Substitutions in a minibinder against a DUF3303 domain-containing protein

The target was a DUF3303 domain-containing protein from the Bacteroidota/Chlorobiota group.

Target sequence: MTYMIIERYYRYKVKKLYQRLEVRGRQLPEGVTYINSWVDEGMSTCYQVMESESHEQLKAWMSQWKEFCEFEVIPVISSEEAKKRALQG

Starting binder sequence: NPSPASTAALDAKLQKFVRAVAGGMPPRRAILNFKRDLLRFRDGGNVNEDAEDILIMLGEFSEDDEDDNFEDVVLDIIQVMGRRLARARRQQQ

A model of the two together, with the target as the first chain:
């Protein structure tokens, strides 16, 4: 399943977050895949698309990063799939 | 889900912190006092996921960091804790 993960950085932790990311990578468990991400120009919020087999695997990954940001998890579908659902009922 | 009593207790700690900073307490002291208040809350047997998450955010609020941006820590405390308390109150409606 595809998720939009909204990561709201703690301001004083941003440098340390990127230092850890540079040294260790994302440290994704099996069953969790990084697709892409974007950070607002003010460096406060990351919008990250991921695939995961389960919420539990995604939560396990996020728990490793809880000191750096708050998380909001939104299950998402493509615009094409949304169109199909809206038109076929 | 946090209880209304624990939510109210945490709100009181946030208000104390805000008043201290607004009253001119040095940010470093205010932050350390806030962290101590949260630790006492936890050690008093209160189970609250938001308090635990804030303690994780603060971590070893450190004298050893290269960057002592206490104003950012103040802003993080206010914004993060405020958002958590507002969410908890909505869930208790």

All structures and binding effects described here were computed, and none was measured.

With Met57Ala, affinity for the target was predicted to decrease from that of the starting design, the first baseline. In the binder's third helix, Met57 had rested against target Tyr10 and made backbone hydrogen bonds to target Tyr12 and Lys13. The variant could not be placed reliably on the target, perhaps because alanine is too short to supply that packing.

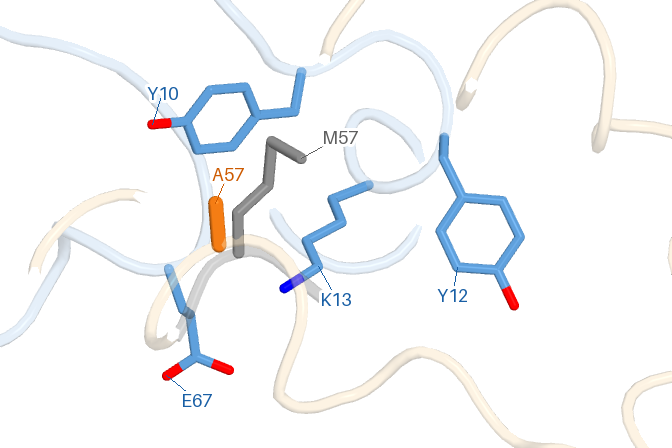
Met57Ala, with the old side chain in gray, the new one in orange and target Tyr10, Tyr12, Lys13 and Glu67 in blue. Dashes in these pictures mark polar contacts in a single prediction; the discussion ignores those that don't recur across predictions.

The computed binding call for Glu60Asp was a gain. The glutamate, in a binder loop, had made no lasting contact, whereas aspartate formed salt bridges with target Lys13 and Lys16 and a hydrogen bond to target Tyr12. The shorter side chain apparently positioned the same charge better, despite lying near the target's acidic Glu67. This variant became the baseline.

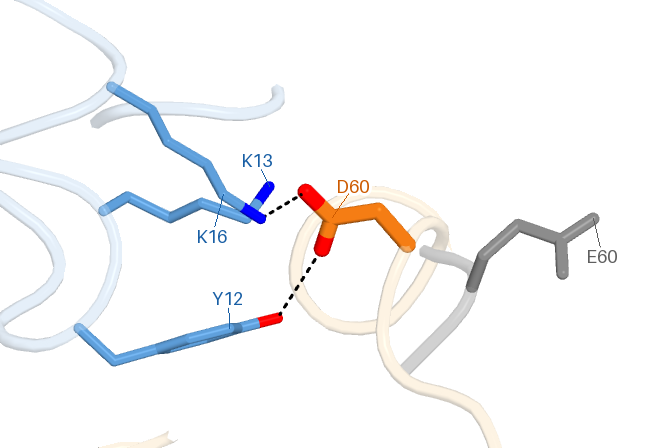
Glu60Asp beside target Tyr12, Lys13 and Lys16.

The Val73Tyr + Arg84Lys variant was predicted to bind less strongly than the baseline. In the binder's fourth helix, Val73 had lain against target Tyr12 and Arg84 had paired with target Glu70. No dependable complex emerged, so crowding by tyrosine and the shorter reach of lysine remained only possible causes.

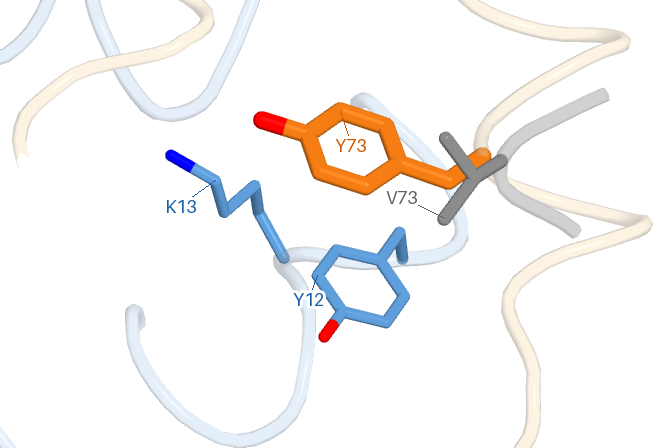
Val73Tyr near target Tyr12 and Lys13.

Compared with the baseline, the binder carrying Asp53Gln + Asp76Tyr showed a large loss of predicted affinity. Binder Asp53, in the third helix, had formed a salt bridge with target Lys66. Binder Asp76, in the fourth, had nestled against target Tyr10 and Arg11, pairing with that arginine and hydrogen bonding to the target backbone at Arg11 and Tyr12. Both substitutions removed a paired negative charge, and the variant's placement was uncertain.

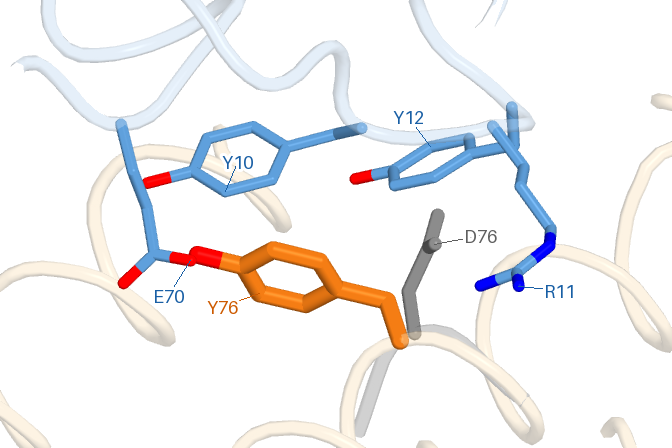
Asp76Tyr, with the variant laid onto the earlier design's pose, among target Tyr10, Arg11, Tyr12 and Glu70.

As for Phe61Val + Val80Asp, the binder was modelled to hold the target more loosely. In the binder's loop, Val61 settled against target Tyr12, which phenylalanine had only grazed. In its fourth helix, Val80 had touched target Tyr10 and Glu70; aspartate kept the tyrosine contact but put a negative charge beside the glutamate, which traded a salt bridge with binder Arg84 for one with binder Arg87. Repulsion was a plausible cause, though this pair did not isolate it.

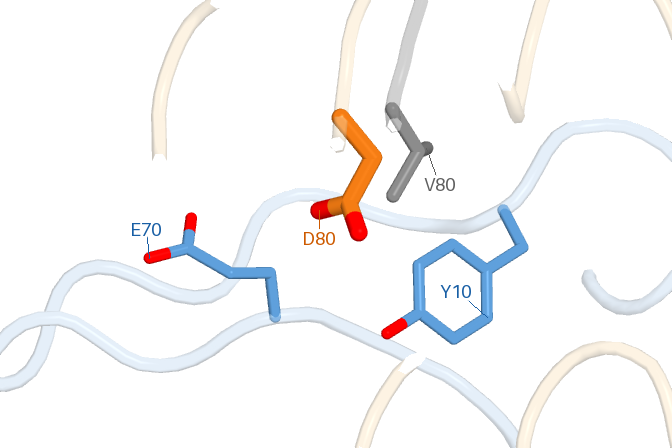
Val80Asp beside target Tyr10 and Glu70.

Asp53Ala + Arg84Asn was likely a major setback. Neutral side chains replaced the binder's salt-bridge partners for target Lys66 and Glu70, and no credible bound arrangement was found. The cost could not be divided between the two substitutions.

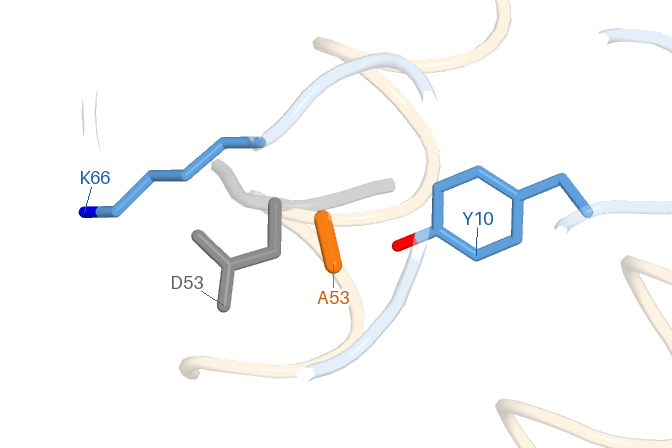
Asp53Ala near target Tyr10 and Lys66.

With Asp76Ala + Arg83Leu, affinity was expected to decrease sharply. Alanine lacks the carboxylate that had held target Arg11 and the adjoining backbone, while leucine cannot replace the salt bridge from Arg83, in the binder's fourth helix, to target Glu70. The modelled complex was too uncertain to show new contacts.

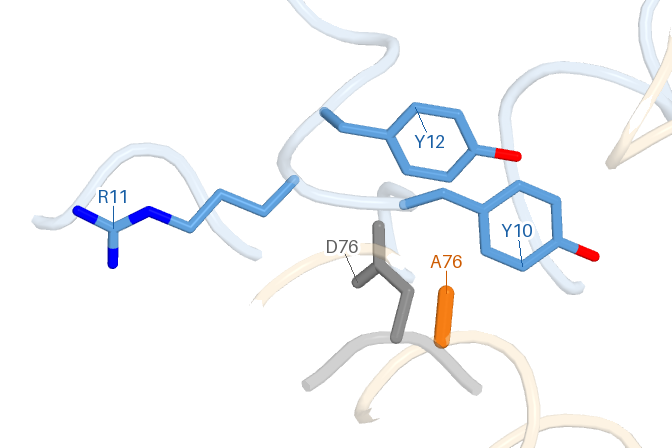
Asp76Ala with target Tyr10, Arg11 and Tyr12.

The computed binding call for Asp76Trp was a large loss. This substitution alone left the binder without a well-defined position on the target. Backbone NH groups next to an arginine make a natural site for a small carboxylate, and a bulky, uncharged ring probably could not reproduce those interactions.

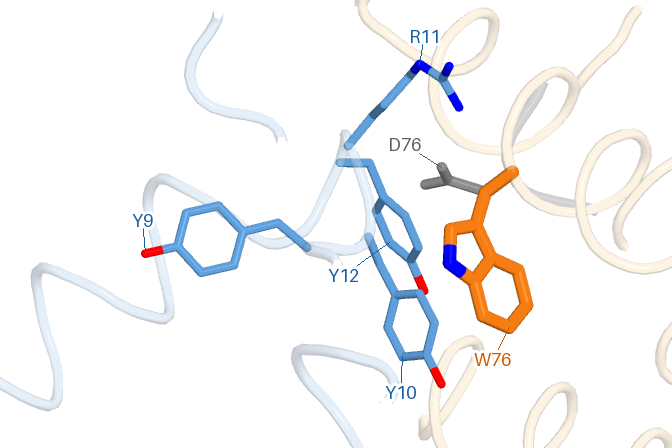
Asp76Trp, with the variant laid onto the earlier design's pose, beside target Tyr9, Tyr10, Arg11 and Tyr12.

The Phe61Arg + Arg84Ile variant was predicted to bind far less strongly than the baseline. It put a positive charge where the binder's loop had brushed target Tyr12, and removed a salt bridge to target Glu70. Arginine may have been unwelcome near the target's basic residues, but there was no trustworthy structure to confirm this.

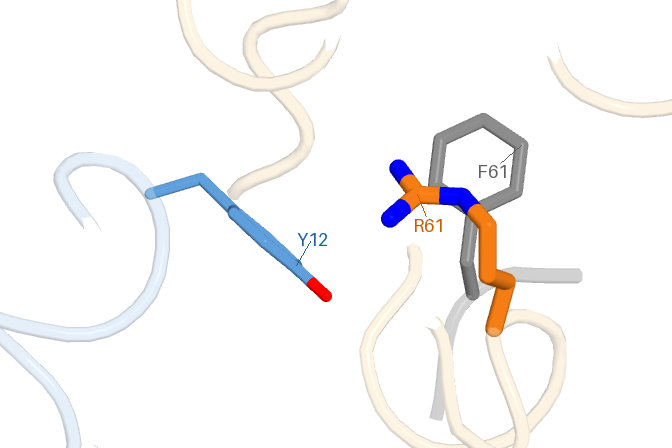
Phe61Arg near target Tyr12.

Relative to the baseline, the binder carrying Met57Ile + Asp72Phe showed a steep drop in computed affinity. Binder Met57 had leaned on target Tyr10, and Asp72, in the binder's fourth helix, on target Arg11 and Tyr12. A branched isoleucine or a large phenylalanine might have fitted poorly there, although the variant's contacts could not be established.

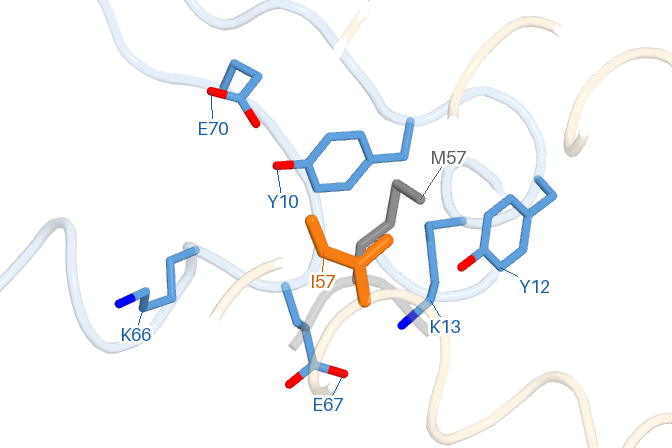
Met57Ile among target residues including Tyr10, Tyr12 and Lys13.

As for Val73Ile + Val80Arg, binding was predicted to be looser. Binder Ile73 still met target Tyr12, and binder Arg80 kept valine's contacts with target Tyr10 and Glu70 while adding a salt bridge to the latter. However, binder Asp60 lost its bonds to target Tyr12 and Lys16, and binder Asp72 parted from that tyrosine. The new ion pair may have come at the expense of fit elsewhere.

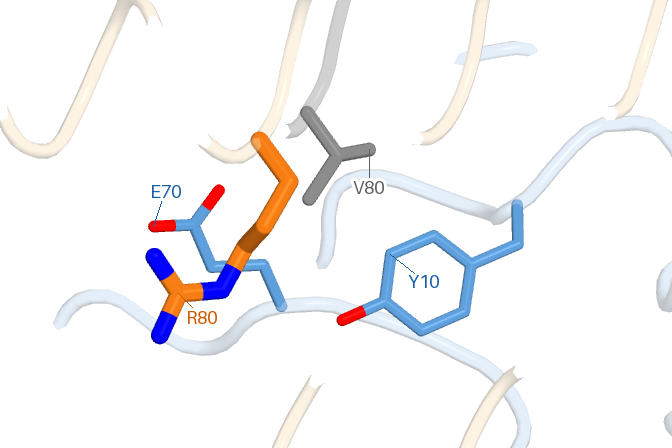
Val80Arg beside target Tyr10 and Glu70.

Gln79Glu + Val80Ser was likely a large improvement. In the binder's fourth helix, Glu79 turned a hydrogen bond with target Arg11 into a salt bridge, and Ser80 exchanged nonpolar packing for a hydrogen bond to target Glu70. Binder Glu49 also gained a salt bridge with target Lys66, while binder Arg84 lost its bridge to target Glu70. Both substitutions plausibly suited their charged neighbours, but neither was tested alone. Both joined Glu60Asp in the new baseline.

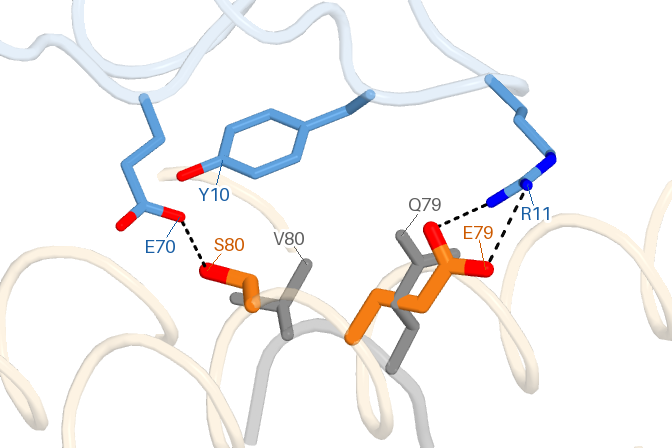
Gln79Glu + Val80Ser with target Tyr10, Arg11 and Glu70.

With Leu75Val + Ser80Thr, affinity was expected to decrease. In the binder's fourth helix, Val75 touched target Arg11 as leucine had. Binder Thr80 pressed against target Tyr10 and Glu70 without serine's hydrogen bond, and that glutamate swapped a salt bridge with binder Arg87 for one with binder Arg84. Threonine's extra methyl group may have misdirected the hydroxyl, though the shorter valine could also have contributed.

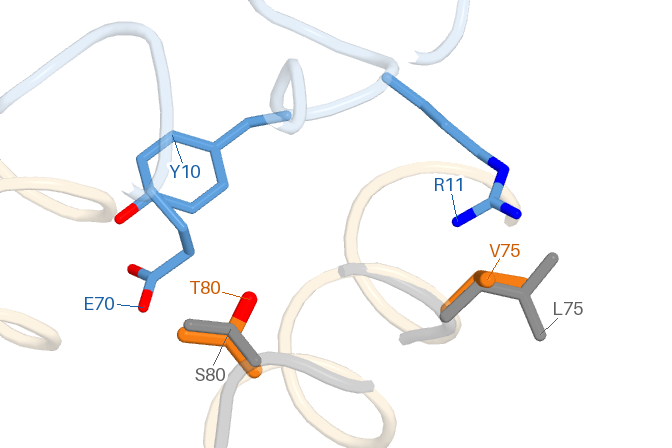
Leu75Val + Ser80Thr with target Tyr10, Arg11 and Glu70.

The computed binding call for Met57His was a loss. Histidine retained contact with target Tyr10 and lay against target Lys13, but the backbone hydrogen bond to that lysine disappeared. Together with the alanine result, this suggested that the site preferred methionine's long, flexible, nonpolar side chain.

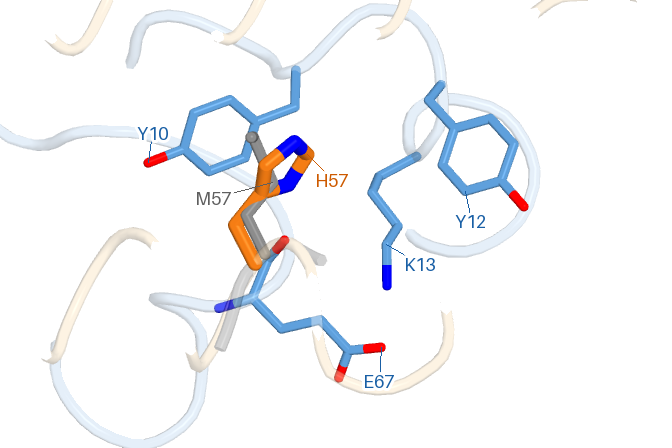
Met57His among target Tyr10, Tyr12, Lys13 and Glu67.

The Phe61Val variant was predicted to bind about as strongly as the baseline. Valine made fuller contact with target Tyr12 than phenylalanine had, and binder Asp72 regained its contact with the same residue. These additions brought no clear benefit, and the baseline stayed unchanged.

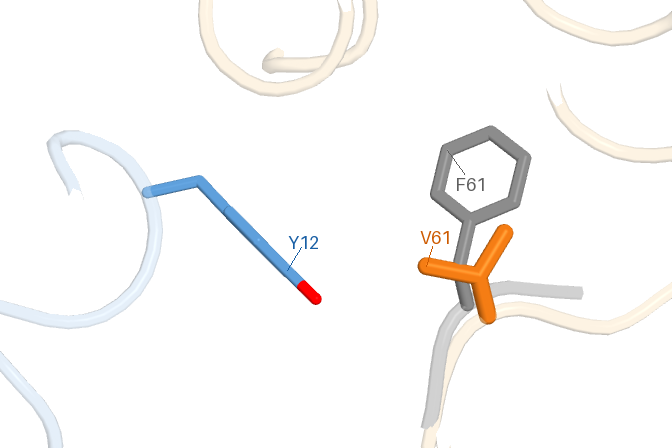
Phe61Val beside target Tyr12.

Compared with the baseline, the binder carrying Phe61Val + Asp68Ile showed a gain in predicted affinity. Asp68, in the binder's loop, had lacked a stable target contact, whereas Ile68 joined binder Val61 against target Tyr12. Because Phe61Val alone had made little difference, the gain pointed to isoleucine, at least alongside valine, probably through nonpolar cover for the aromatic ring. Binder Met57 lost its backbone hydrogen bond to target Lys13, so that bond appeared dispensable. Both substitutions entered the baseline.

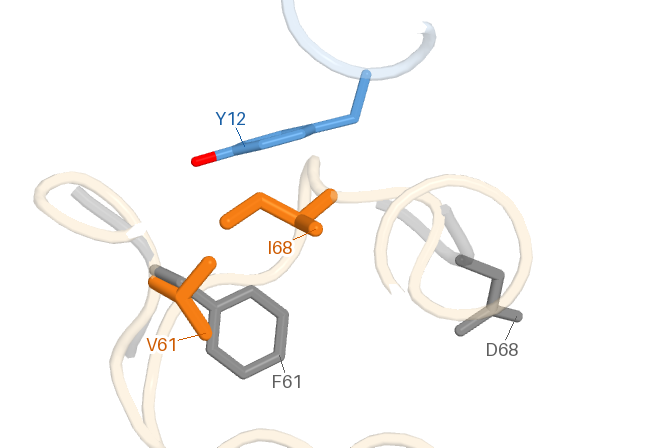
Phe61Val + Asp68Ile beside target Tyr12.

As for Leu75Met + Asp76His, the binder was modelled to hold the target far more loosely. Binder Met75 did not maintain leucine's contact with target Arg11. Binder His76 touched target Tyr10 and Tyr12 and kept the hydrogen bond to the target's Arg11 backbone, but lost the salt bridge and the bond to the target's Tyr12 backbone. Binder Glu79 also lost its pairing with target Arg11, so poorer engagement of that arginine was a likely cause.

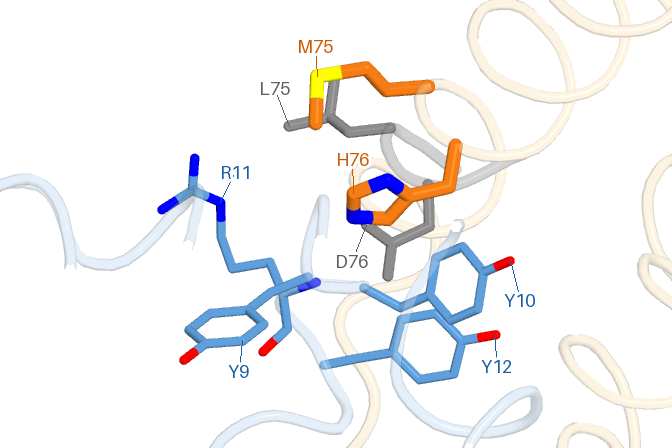
Leu75Met + Asp76His with target Tyr9, Tyr10, Arg11 and Tyr12.

The best design overall carried Glu60Asp + Phe61Val + Asp68Ile + Gln79Glu + Val80Ser. It was predicted to bind far better than the starting design, with a confidently modelled interface.

Final binder sequence: NPSPASTAALDAKLQKFVRAVAGGMPPRRAILNFKRDLLRFRDGGNVNEDAEDILIMLGDVSEDDEDINFEDVVLDIIESMGRRLARARRQQQ

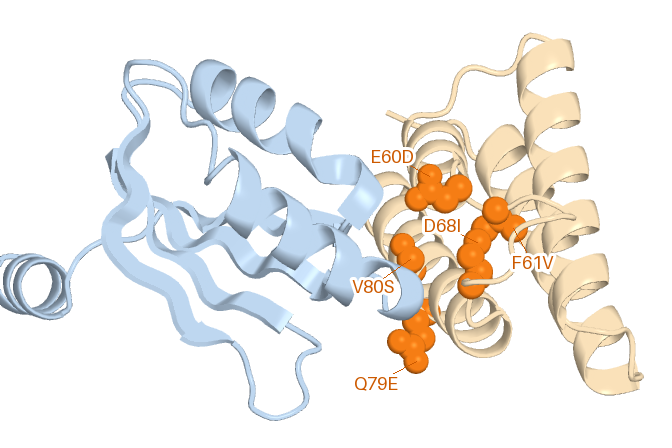
The whole final complex, with the target in pale blue, the binder in pale orange and the side chains that differ from the start as orange spheres.

The predictions favored a binder that met the target's basic residues with well-placed acids. Binder Asp76 held target Arg11 and the adjacent backbone, supported by binder Glu79 and Leu75. Aspartate did better than glutamate at binder position 60, facing target Lys13 and Lys16, while binder Glu49 and Asp53 paired with target Lys66. The target's tyrosines were best served by nonpolar side chains, with binder Met57 on Tyr10 and binder Val61, Ile68 and Val73 around Tyr12. At target Glu70, the favored arrangement was a small hydrogen-bond donor, binder Ser80, accompanied by binder Arg83, Arg84 and Arg87.

The predictions argued most clearly against replacing binder Asp76 or Met57. On the weaker evidence of paired substitutions, they also disfavored removing binder Asp53, Arg83 or Arg84, replacing Leu75, enlarging positions 72 or 73, placing arginine at 61, or putting a charged or branched side chain at 80.